Mutants of a minibinder against a UPF0251 protein

The starting design was a helical minibinder of 79 residues that rested its second and third helices against the target, UPF0251 protein SAMN04488006_1279 from Bacteroidota. All structures were modeled, so each binding effect is a prediction rather than a measurement.

Target sequence: MARPEKNRTISQPPLMKGFKPFGIPRCKVEALNLTFEEYESIRLVNYENMEQKEAAALMSVSRPTLTRIYNKALKTISKAFVEGKAIVIEGGNYELAQDWYRCRKCHKLIEADKTQADCEETEDCHPNELINLNK

Starting design: SEEEERAELRRELERLFEIASPLLDAVGDSDDRRVYEYSAKRYRAQADDGTPDQLRRARRLIIMLIRRLARKLAEKLAQ

Binder helix 2 lay along the target stretch from Glu48 to Leu58. Helix 3 set Leu61 and Met64 against target Leu58, while its Arg57 and Arg60 formed salt bridges with target Glu48 and Glu111, respectively. This design served as the initial lead.

For this binder, Ile66 to Val was predicted to be binding-neutral. Neither side chain kept up a contact with the target from this helix 3 position, so removing a methyl group probably mattered little. Ile66 was retained.

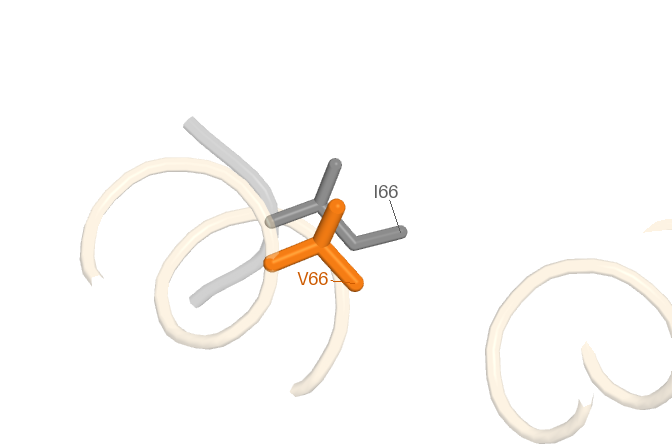
Ile66 to Val, with the old side chain gray and the new one orange; target residues, blue in other close-ups, are too distant to appear. Throughout, dashed lines are the polar contacts of just the one model drawn; only those that persist from model to model count as bonds in the text.

When Arg42 to Leu was introduced, the modeled complex was about as tight as before, and the mutation was not kept. Leucine gave up the salt bridge from helix 2 to target Glu48, and the binder shifted. Contacts with target Ala57 were lost, but binder Arg34 gained a salt bridge to target Glu54, so losses and gains may have balanced.

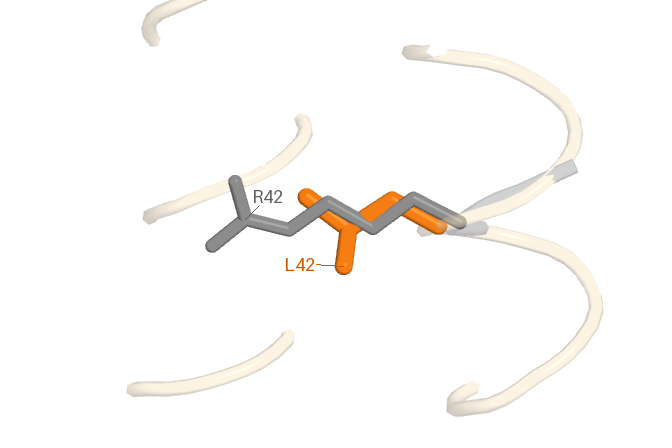
Arg42 to Leu, with the old binder overlaid on the new pose and no target residue near enough to draw.

Applied to the current lead, Met64 to Arg disfavored predicted binding. Methionine had nestled against target Leu58 and Ala97, whereas the mutant could not be placed reliably on the target. A charged group was probably ill suited to those nonpolar neighbors.

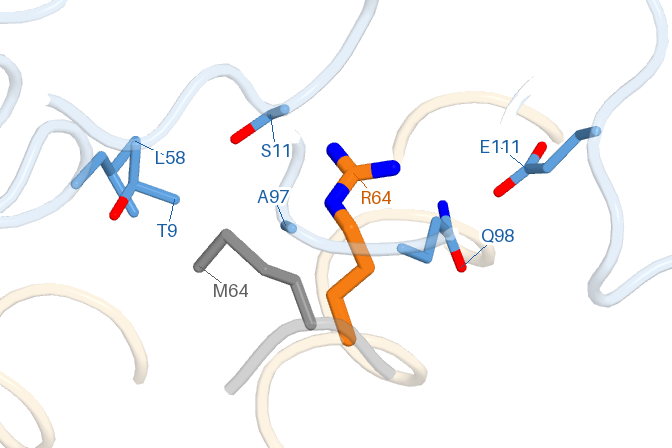
Met64 to Arg, with target residues including Leu58, Ala97 and Gln98.

Modeling of Asp31 to Ile indicated impaired binding. On helix 2, the aspartate had paired with target Arg3 and rested against Ala57; with isoleucine, the binding arrangement became uncertain. Loss of the charge pair, which a hydrocarbon side chain cannot replace, was a plausible cause.

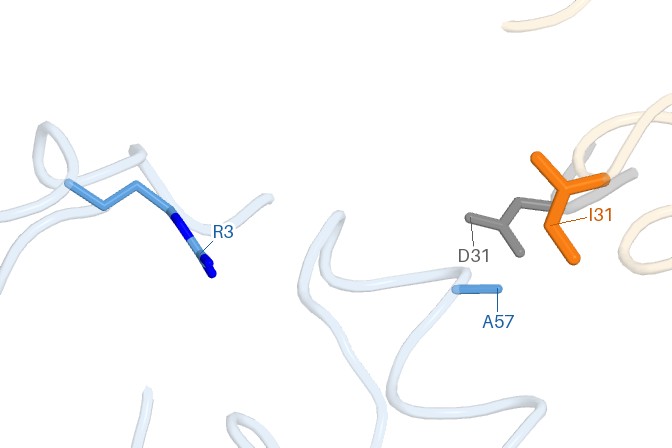
Asp31 to Ile, with target Arg3 and Ala57.

Predicted binding by the Tyr38 to Trp mutant surpassed that of the current lead, which it replaced. On helix 2, tyrosine had hydrogen-bonded to the backbone of target Glu48 and lain against Met50 and Glu54; tryptophan leaned on Glu48 and Met50. The binder shifted, its Val35 meeting target Glu54, its Ile63 meeting Gln98 and its Arg59 pairing with Glu111, while some packing at target Ala57 and Leu58 was lost. The benefit could have come from the broader ring or from this new seating.

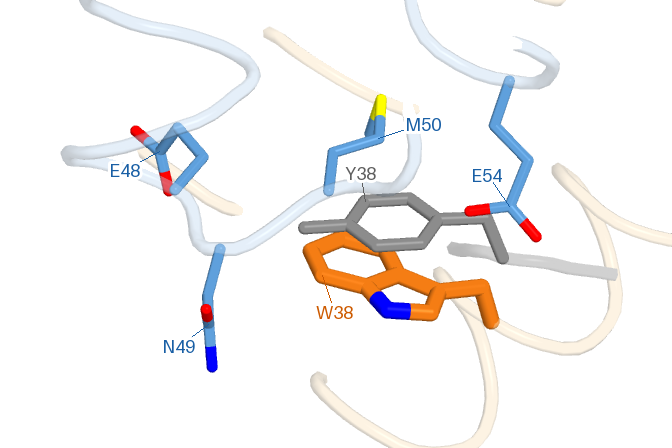
Tyr38 to Trp, with target Glu48, Asn49, Met50 and Glu54.

In this binder, Arg60 to Ser was predicted to hinder binding severely. The arginine had hydrogen-bonded to target Gln12, lain against Trp100 and formed a salt bridge with Glu111. The mutant yielded no dependable bound structure, probably because serine has neither the reach nor the charge to serve those partners.

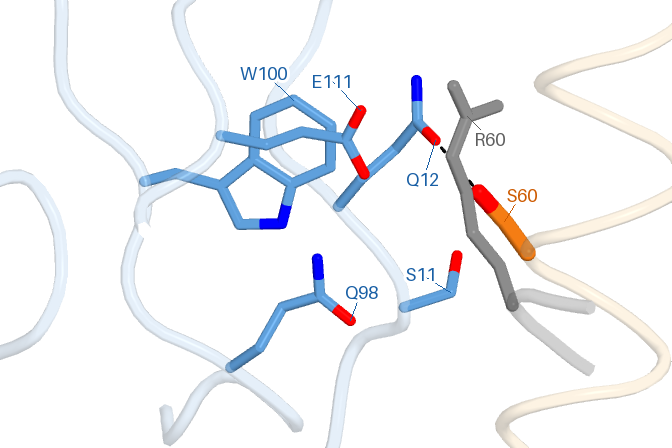
Arg60 to Ser, with target residues including Gln12, Trp100 and Glu111.

With Arg57 to Glu introduced, the modeled complex was weaker. In the current lead, Arg57 lay against target Tyr47 and hydrogen-bonded to it. Glutamate lost both interactions and brought a negative charge near target Glu48. A new hydrogen bond from binder Arg67 to the backbone of target Leu96 apparently did not compensate.

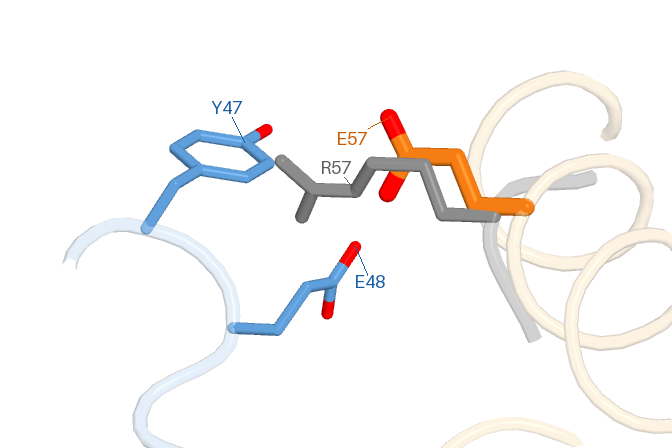
Arg57 to Glu, with target Tyr47 and Glu48.

Applied to the current lead, Ser39 to Ile favored predicted binding and was carried forward alongside Trp38. Neither residue made a lasting contact with the target, so contacts did not explain the gain. An effect on the binder's own packing around helix 2 was possible but untested.

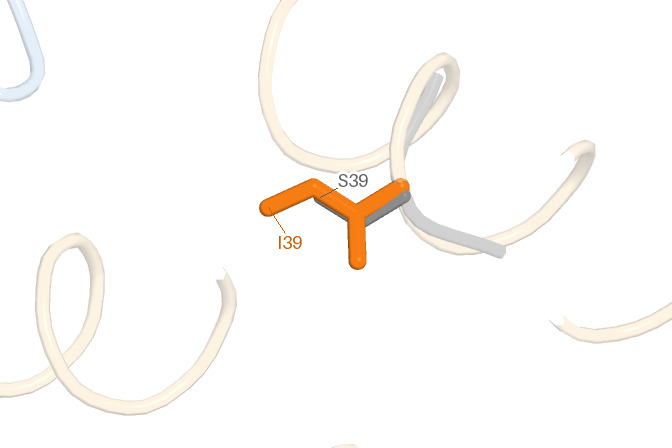
Ser39 to Ile, with no target residue near enough to draw.

The prediction for Arg57 to Asp was impaired binding. In the current lead, the arginine engaged target Tyr47 and also formed a salt bridge with Glu48. Aspartate did neither and, like glutamate, probably repelled Glu48. Binder Arg60 also lost its packing against target Glu111.

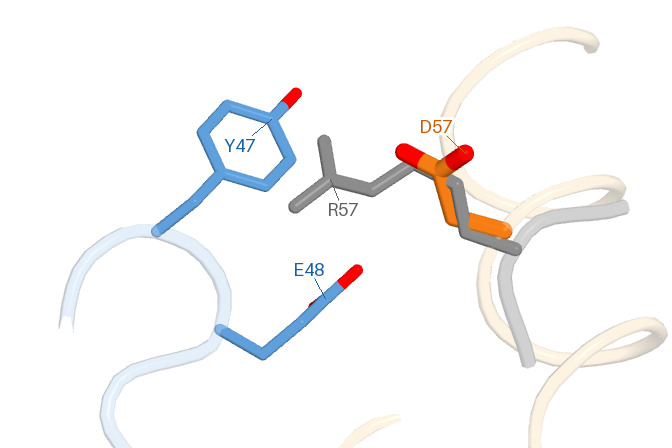
Arg57 to Asp, with target Tyr47 and Glu48.

Computed binding by the Arg34 to Met mutant fell far behind that of the current lead. From helix 2, arginine had formed salt bridges with target Glu51 and Glu54, despite the positive Lys53 nearby. Methionine offered only packing against Lys53 and Glu54, suggesting that attraction to the acidic pair had outweighed repulsion from the lysine.

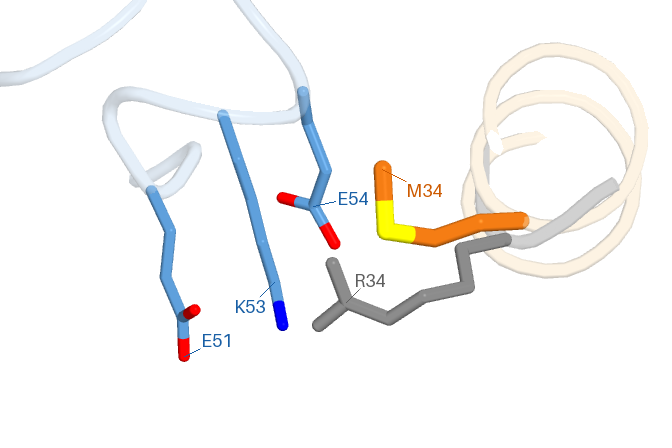
Arg34 to Met, with target Glu51, Lys53 and Glu54.

For this binder, Arg57 to Tyr hindered predicted binding. The ring settled against target Gln12 and Glu48, giving up the Tyr47 contacts and the Glu48 salt bridge. Packing was both gained and lost elsewhere, and binder Arg34 lost its salt bridge to target Glu54. Aromatic bulk appeared to be a poor exchange for these polar interactions.

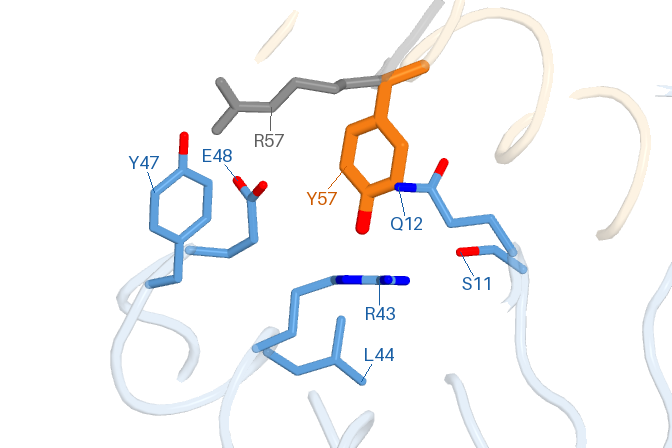
Arg57 to Tyr, with target residues including Gln12, Tyr47 and Glu48.

When Trp38 to Arg was introduced, the modeled complex was tighter, and this mutant, still carrying Ile39, became the current lead. Tryptophan had rested on target Glu48 and Met50. Arginine lay along Met50 and Glu54 and added salt bridges to Glu51 and Glu54, so its long stem and charged tip seemed to suit this partly nonpolar, partly acidic patch. Binder Leu61 also reached target Glu48 and Met50, although binder Arg34 lost its bridge to Glu54 and Arg60 its packing against Glu111.

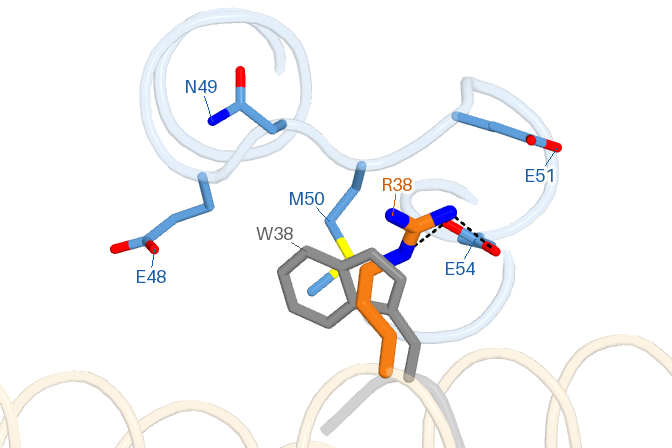
Trp38 to Arg, with target residues including Met50, Glu51 and Glu54.

In the current lead, Asp32 to Phe was computed to be binding-neutral and was not adopted. The helix 2 aspartate had only grazed target Ala57, and phenylalanine made fuller contact. Helix 3 gained some contacts too, but losses, including the salt bridge from binder Arg38 to target Glu51, may have offset them.

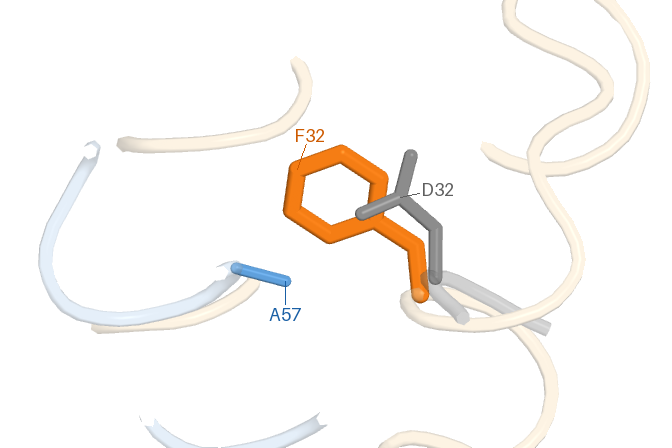
Asp32 to Phe, with target Ala57.

Modeling of Arg56 to Gly indicated essentially unaltered binding, and Arg56 stayed. The mutation removed a positive charge near target Lys114 and left this helix 3 position without a stable partner. Any relief of repulsion may have been canceled by glycine's poor helix-forming tendency or by binder Ile63 parting from target Gln98.

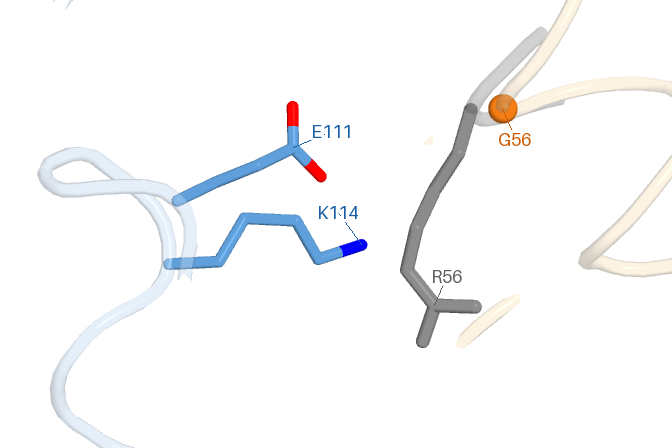
Arg56 to Gly, with target Glu111 and Lys114.

Predicted binding by the Met64 to Arg mutant, now made alongside Arg38 and Ile39, trailed that of the current lead by a wide margin. Methionine had been tucked among target Thr9, Ile10, Ser11, Leu44 and Leu58. Arginine again gave no trustworthy placement, consistent with the cost of burying a charge in a largely nonpolar pocket.

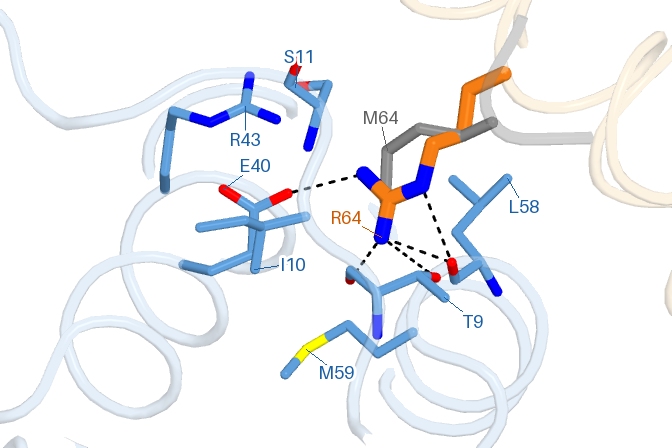
Met64 to Arg, with target residues including Thr9, Ile10, Ser11 and Leu58.

For this binder, Arg38 to Pro was predicted to hinder binding. Proline only brushed target Met50 and Glu54 and lost the salt bridges to Glu51 and Glu54, while binder Leu61 lost contact with Met50. Lacking a backbone amide hydrogen, proline may also have disturbed helix 2.

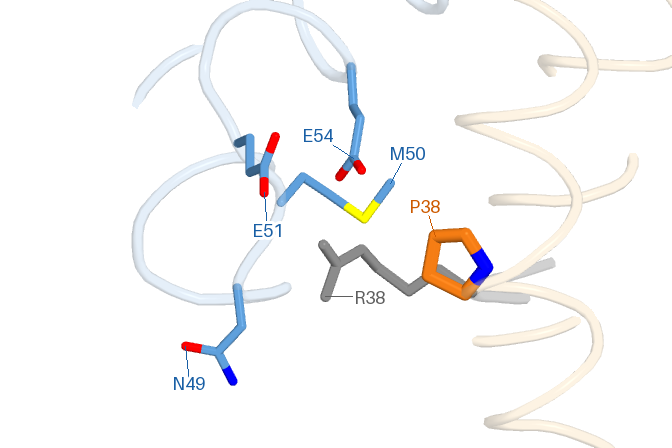
Arg38 to Pro, with target Asn49, Met50, Glu51 and Glu54.

Once Val35 to Asn was introduced, the computed complex was weaker. Both side chains sat against target Glu54 and Leu58 from helix 2, and asparagine added a hydrogen bond to the Glu54 backbone. That bond probably did not repay the cost of stripping water from a polar amide beside a leucine.

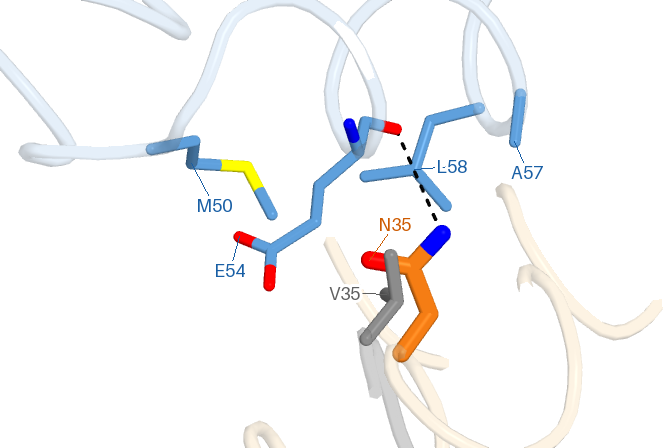
Val35 to Asn, with target Met50, Glu54, Ala57 and Leu58.

Applied to the current lead, Arg57 to Lys disfavored predicted binding. Lysine preserved the hydrogen bond and packing with target Tyr47 but not the salt bridge to Glu48. Together with the acidic and aromatic mutants, this suggested that the position needed arginine's reach and broad guanidinium group as well as its charge.

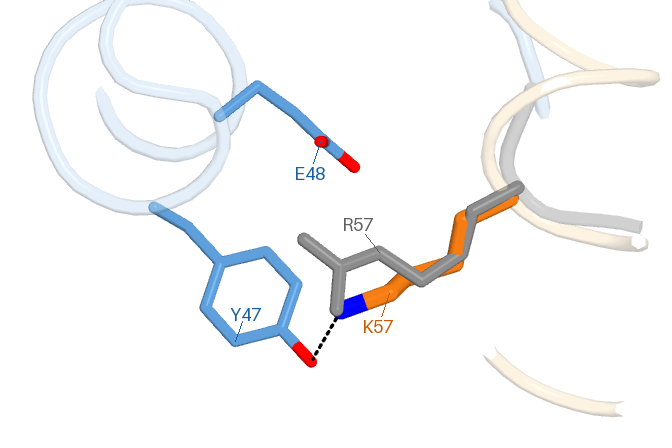
Arg57 to Lys, with target Tyr47 and Glu48.

The best design overall carried Tyr38 to Arg, reached by way of tryptophan, and Ser39 to Ile. Its predicted binding was far better than that of the starting design, and its interface was modeled with confidence.

Final design: SEEEERAELRRELERLFEIASPLLDAVGDSDDRRVYERIAKRYRAQADDGTPDQLRRARRLIIMLIRRLARKLAEKLAQ

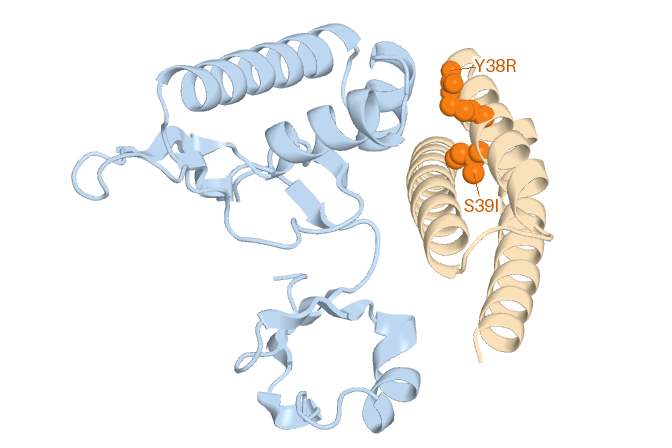
The whole final complex, with the target pale blue, the binder pale orange and the side chains that differ from the start as orange spheres.

Taken together, the predictions favored a binder that offered arginines to the target's acidic residues around a nonpolar center. That center comprised binder Met64, in the pocket by target Ile10, Leu44 and Leu58, and binder Val35, also against Leu58. Arginine was the preferred residue among those tried at binder position 38, facing target Met50, Glu51 and Glu54; at 57, facing Tyr47 and Glu48; and at 60, facing Trp100 and Glu111. Binder Asp31 and Arg34 were also favored, though both were tested before Arg38 was present, and Ile39 helped without a steady contact. Positions 32, 42, 56 and 66 each tolerated the one substitution tried.

The predictions argued against a positive charge at binder position 64, a polar amide at 35, proline at 38, a short side chain at 60, nonpolar replacements at 31 and 34, and acidic residues, tyrosine or even lysine at 57.